Scientist: The target is a LytTr DNA-binding domain-containing protein from Dyadobacter.

Target sequence: MHPKTSSFARMIDISKKIPLRNKGKLEYLPIENVEHIEAARNYSIIHALNGTNWVSSKTLQAFDDLLNPSSQFLRLHRSYLVNLSLIVDCFYENDSFVVLLRNQKKIRVARRHIKRVRSTVMNVNCT

Starting nanobody, numbered sequentially: QVQLQESGGGLVQAGGSLRLSCAASGRTFSDLNMGWFRQAPGKEREFVAAIGGDVDYRKYVDSVKGRFTISRDNSKNTVYLEMNSLKPEDTAVYYCGAARATAGLISLLKNYDYWGQGTQVTVSS

All structures and binding outcomes here are computer predictions, not measurements.

Round one is D54R/Y57N. In CDR2, Asp54 salt-bridges target Arg102, while Tyr57 lies against target Val88, Asp89 and Leu100, hydrogen-bonding to Asp89. What is predicted for binding?

Colleague: Decline, and a steep one. No reliable pose emerges. Arginine probably repels target Arg102, and asparagine lacks the ring's broad surface.

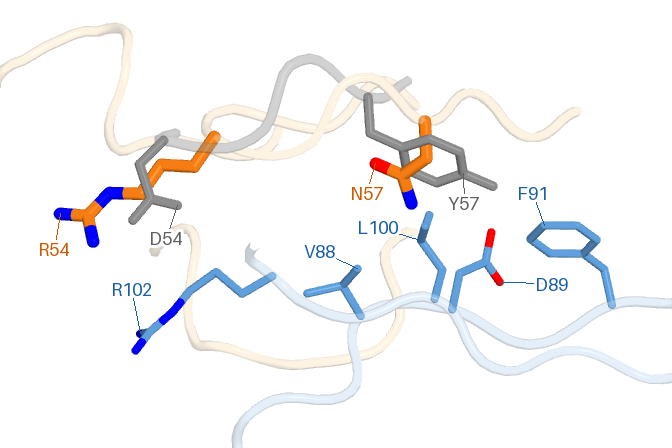
D54R/Y57N beside target Asp89 and Arg102, with old side chains gray, new ones orange and target residues blue. These views use one predicted model apiece and draw its polar contacts as dashes; the description keeps to bonds found in a majority of the models.

Scientist: G104K/K110L, in CDR3. Gly104 hydrogen-bonds backbone to backbone with target Ser85, and Lys110 bonds to target Val124's backbone. Good or bad for predicted binding?

Colleague: Very bad, with no dependable placement. Lysine may crowd glycine's spot, and leucine's side chain cannot hydrogen-bond.

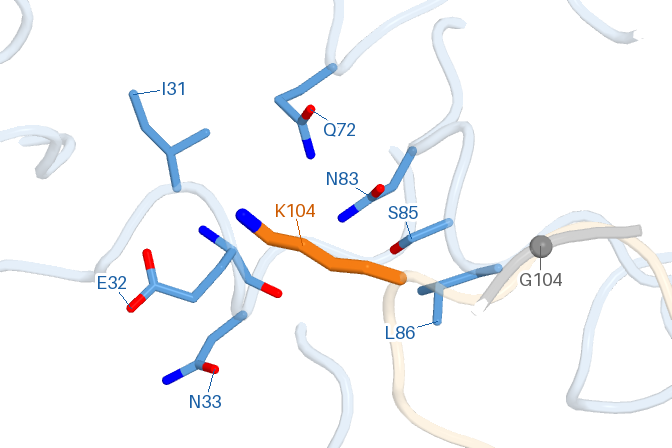
G104K overlaid on the earlier pose, near target Ser85 and Leu86.

Scientist: V55I/A99R. Val55 touches target Val88 and Gln104; Ala99 has no steady partner. What is the expected outcome?

Colleague: Probably diminished binding. The pose is uncertain, so contacts cannot explain why.

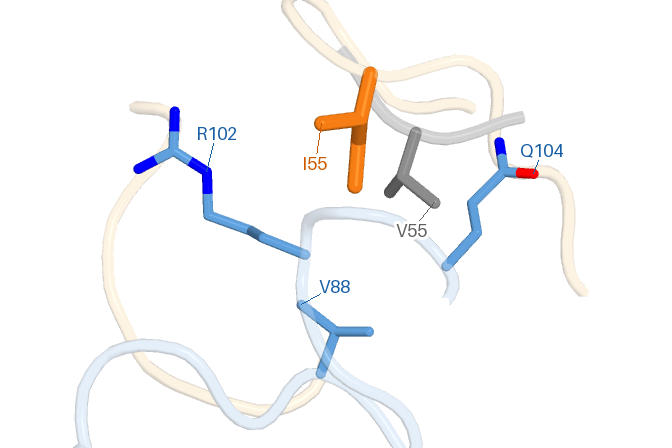
V55I near target Val88, Arg102 and Gln104.

Scientist: Suppose someone swaps in V55R/L105D. Besides Val55's contacts, this involves Leu105, which rests on target Ile87, Asp89 and Val121 and shares a backbone hydrogen bond with Ile87. A predicted upgrade?

Colleague: No, a major downgrade, without a credible pose. Both edits put charges against greasy surfaces, which is likely costly.

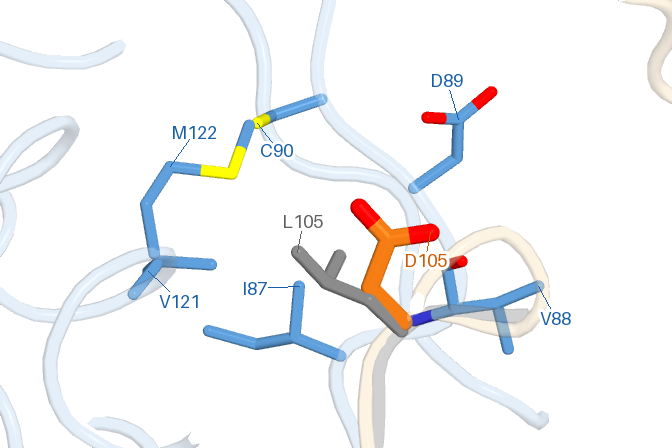
L105D overlaid on the earlier pose, near target Ile87, Asp89 and Val121.

Scientist: N33D/V55I/L109I. Val55 still meets target Val88 and Gln104; Asn33 in CDR1 and Leu109 in CDR3 have no lasting contacts. Your prediction?

Colleague: Improvement. This becomes the running best. Asp33 salt-bridges target Arg102, Ile55 additionally reaches target Leu100 and Arg102, and binder Ala101 gains a backbone hydrogen bond to that arginine. Ile109 makes no steady contact. Charge pairing and fuller packing plausibly help, though the edits share the credit.

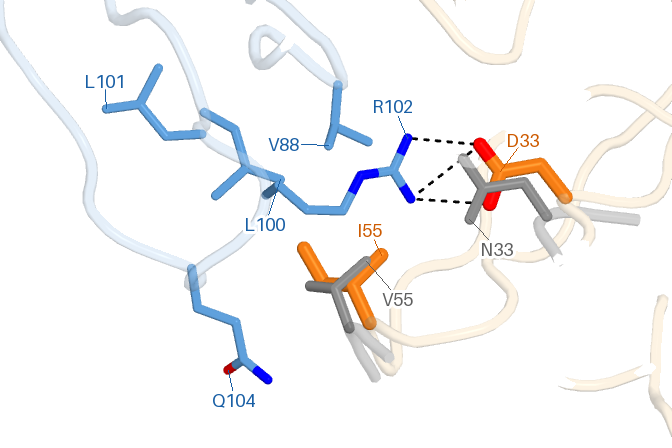
N33D/V55I near target Val88, Leu100 and Arg102.

Scientist: T102G/L105P. Thr102 leans on target Leu86, and Leu105 retains its packing and backbone bond to target Ile87. Is the forecast good or bad?

Colleague: Very bad, and the docking is unresolved. Glycine removes a packing side chain and proline a backbone hydrogen-bond donor, but their effects cannot be separated.

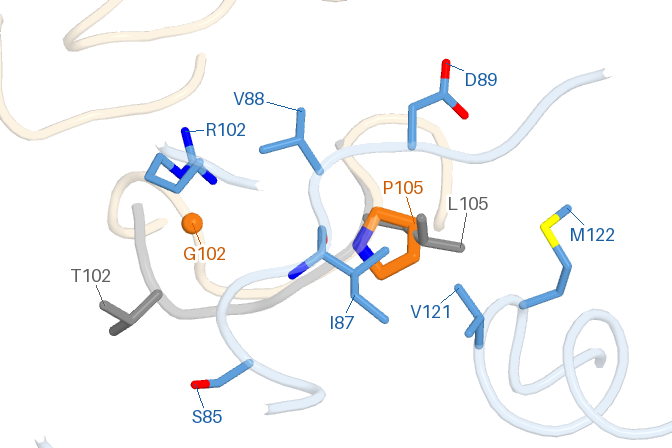
T102G/L105P overlaid on the earlier pose, near target Ser85, Ile87 and Val121.

Scientist: D56S/Y57K/A103R. Asp56 grazes target Gln104, Ala103 grazes target Ser85, and Tyr57 covers target Val88, Asp89 and Leu100. What should we expect?

Colleague: Probably much weaker binding, with no trustworthy pose. Lysine could pair with target Asp89, but may replace the ring's packing poorly.

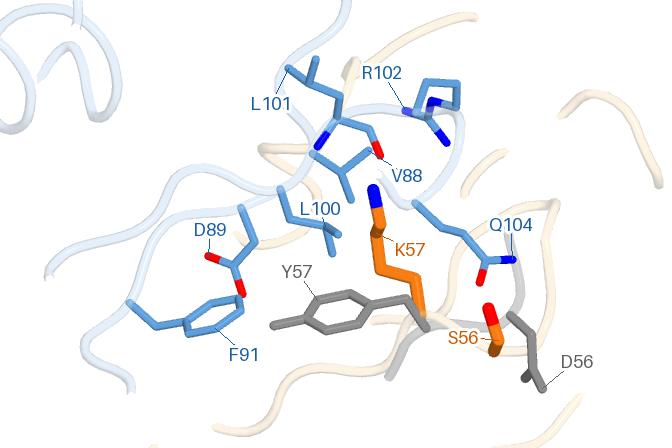
D56S/Y57K overlaid on the earlier pose, near target Asp89, Leu100 and Gln104.

Scientist: Take A103S/L105P. Ala103 only brushes target Ser85, while Leu105 sits against target Ile87, Asp89 and Val121. Would the model call that an upgrade?

Colleague: No, a large downgrade. The nanobody finds no convincing position. Perhaps this version of the loop accommodates proline's rigid backbone badly.

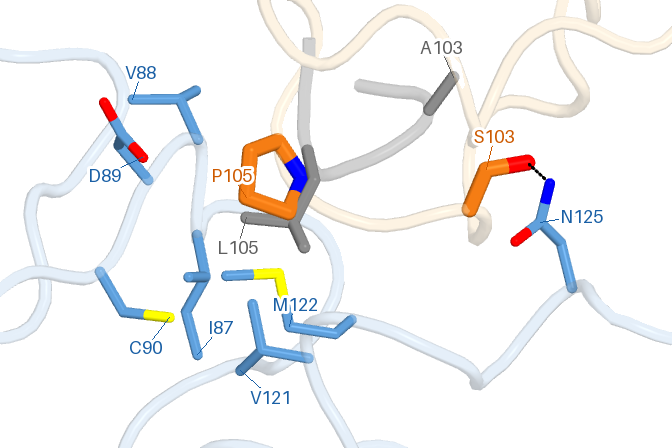
A103S/L105P near target Ile87, Asp89 and Val121.

Scientist: L105P/K110R. Leu105 has those same contacts, and Lys110 now rests on target Asn123. A verdict on the predicted effect?

Colleague: Decline, a severe one. Arginine preserves the charge, so proline in this loop is a suspect, but no reliable pose confirms that.

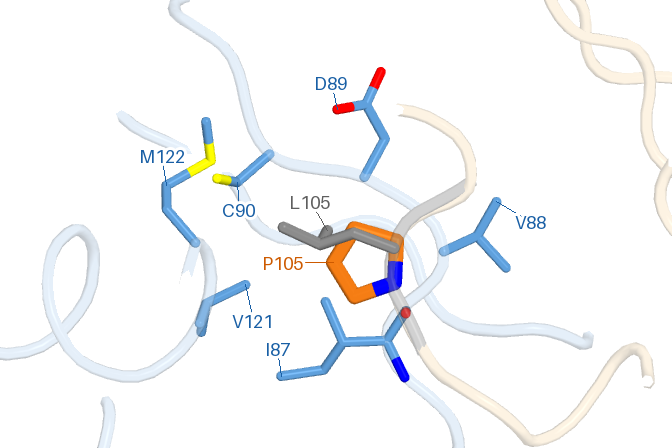
L105P overlaid on the earlier pose, near target Ile87 and Val121.

Scientist: L105P/S107G. Leu105 again starts against target Ile87, Asp89 and Val121; Ser107 has no steady partner. Good or bad in the model?

Colleague: Good, and both edits join the running best. The pose shifts: Pro105 nestles against target Leu84, Ile87 and Val121, giving up the backbone bond. Binder Gly104 gains a backbone hydrogen bond to target Arg102, and binder Leu108 meets target Asn123. Gly107 has no steady contact, but its flexibility may let the loop accommodate proline, which would fit the three earlier setbacks.

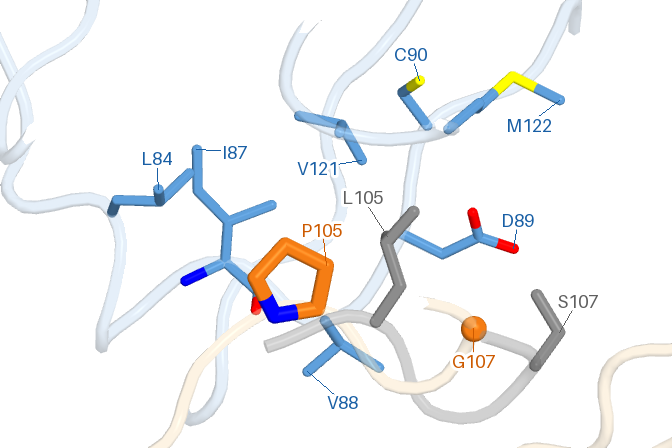
L105P/S107G near target Leu84, Ile87 and Val121.

Scientist: Y57E/K59S/A101Y. Tyr57 now also touches target Phe91, Lys59 salt-bridges target Asp89, and Ala101 packs against and hydrogen-bonds to target Arg102. What outcome is expected?

Colleague: Probably far poorer binding, with no settled pose. The edits remove a positive charge and add a negative one beside target Asp89, and tyrosine may crowd target Arg102.

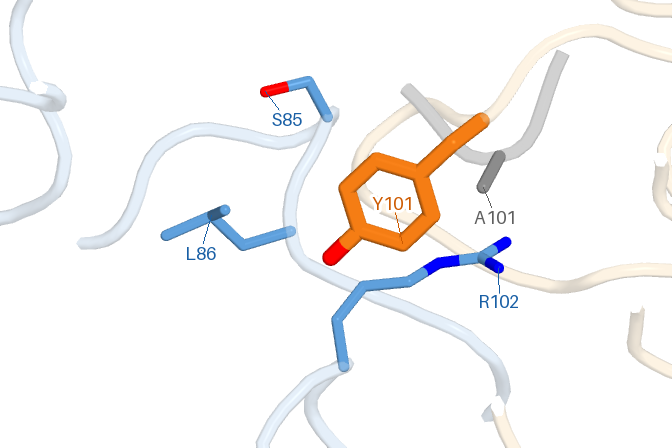
A101Y overlaid on the earlier pose, near target Ser85, Leu86 and Arg102.

Scientist: Suppose we revert with D33N/I55V. Asp33 pairs with target Arg102, and Ile55 contacts target Val88, Leu100, Arg102 and Gln104. A predicted upgrade?

Colleague: No, a downgrade. The salt bridge disappears, Val55 reaches only target Val88 and Gln104, and binder Ala101 and Gly104 lose their backbone bonds to target Arg102. Together, Asp33 and Ile55 seem to hold that arginine in place.

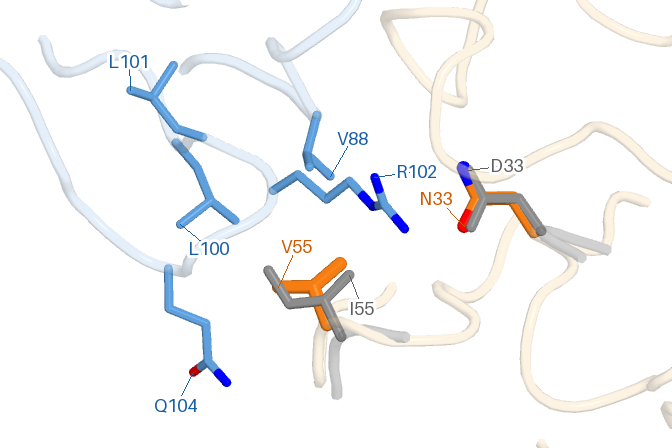
D33N/I55V near target Val88, Leu100 and Arg102.

Scientist: D33G/I55M/T102R. Asp33 and Ile55 both engage target Arg102, and binder Thr102 now just skims target Ser85. The prediction?

Colleague: Decline, by a wide margin, leaving the pose in doubt. Glycine cannot form the salt bridge, and the added positive charge may sit badly near target Arg102.

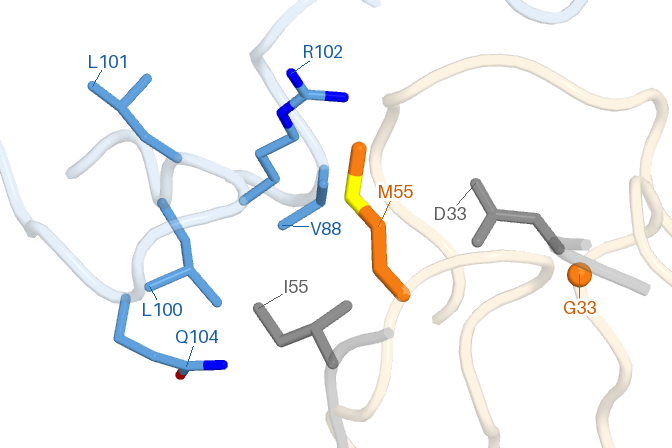
D33G/I55M near target Val88, Leu100 and Arg102.

Scientist: D33N/Y57L/T102N. Asp33 holds target Arg102, Tyr57 spans target Val88, Asp89, Phe91 and Leu100, and Thr102 skims target Ser85. Good or bad for modelled binding?

Colleague: Very bad, with no dependable pose. Asparagine at 33 lacks the charge, and leucine cannot make tyrosine's hydrogen bond to target Asp89. Both could matter.

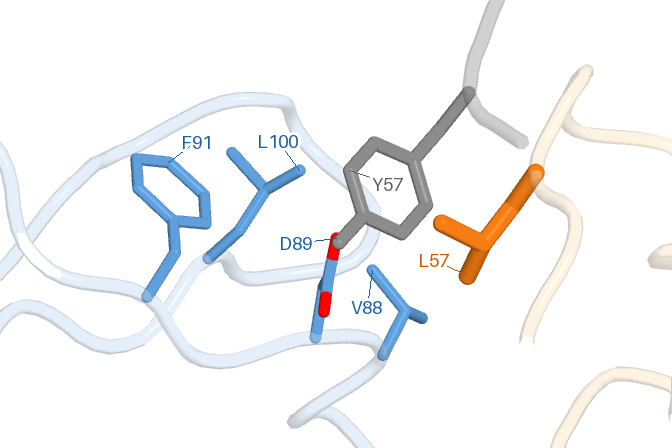
Y57L near target Val88, Asp89, Phe91 and Leu100.

Scientist: I55R/Y57L/G104E. Ile55 and Tyr57 share target Val88 and Leu100, and Gly104's backbone bonds to target Arg102. What do you expect?

Colleague: Probably greatly diminished binding. No clear pose appears, but arginine likely suits that greasy patch poorly, the ring is gone, and glutamate may not fit where glycine does.

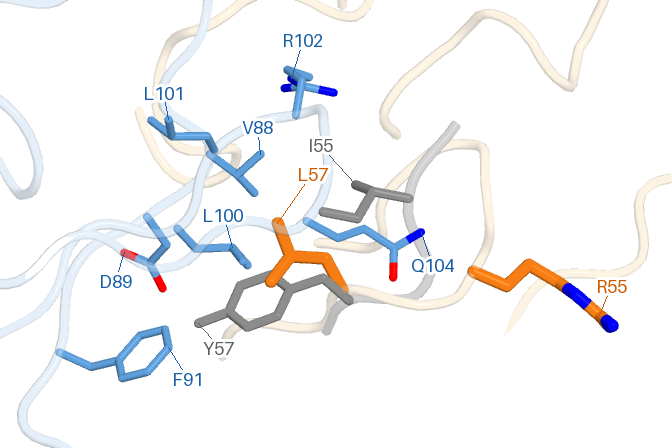
I55R/Y57L overlaid on the earlier pose, near target Val88, Leu100 and Arg102.

Scientist: Consider K59R/D113A. Lys59 touches and salt-bridges target Asp89; Asp113 in CDR3 has no regular partner. A predicted upgrade?

Colleague: Yes, an upgrade, and the new running best. Arg59 keeps both interactions, and Ala113 makes no steady contact. Arginine's broader charged group may suit aspartate, but the contacts leave the gain unexplained.

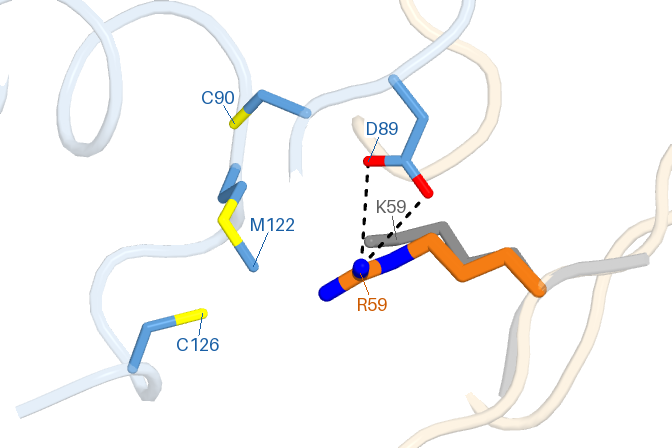
K59R near target Asp89, Cys90 and Met122.

Scientist: Which design comes out best overall?

Colleague: The one carrying N33D/V55I/K59R/L105P/S107G/L109I/D113A. It is predicted to bind far better than the start, with moderate confidence in its interface.

Final sequence: QVQLQESGGGLVQAGGSLRLSCAASGRTFSDLDMGWFRQAPGKEREFVAAIGGDIDYRRYVDSVKGRFTISRDNSKNTVYLEMNSLKPEDTAVYYCGAARATAGPIGLIKNYAYWGQGTQVTVSS

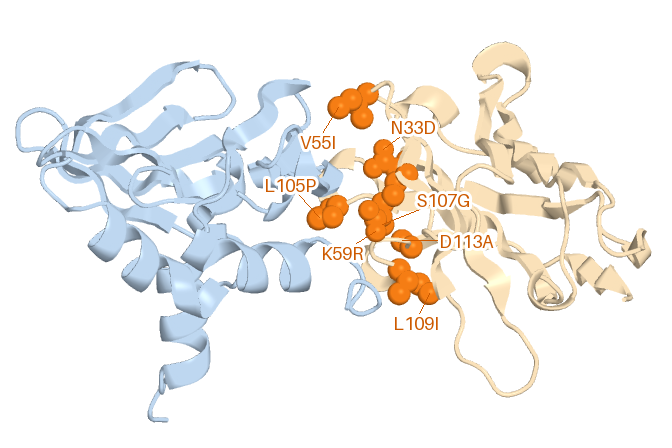
The final complex, with the target pale blue, the binder pale orange and side chains that differ from the start as orange spheres.

Scientist: So what does this target want from a binder?

Colleague: The predictions favor complementary charges around hydrophobic packing. Target Arg102 takes acidic side chains at binder positions 33 and 54, plus backbone bonds from Ala101 and Gly104. Target Asp89 takes a positive residue at 59 and Tyr57's hydrogen bond. Binder Ile55 and Tyr57 cover target Val88 and Leu100, and binder Ile106 packs on Val88 and bonds to its backbone. Binder Pro105 meets target Leu84, Ile87 and Val121, while binder Leu108 lies along target Val121 to Asn123.

The predictions disfavor replacing Tyr57, placing charges at 55 or 105, enlarging Gly104, removing the acids facing target Arg102, and using Pro105 without Gly107. Since every round combines edits, these lessons about individual positions remain inferences.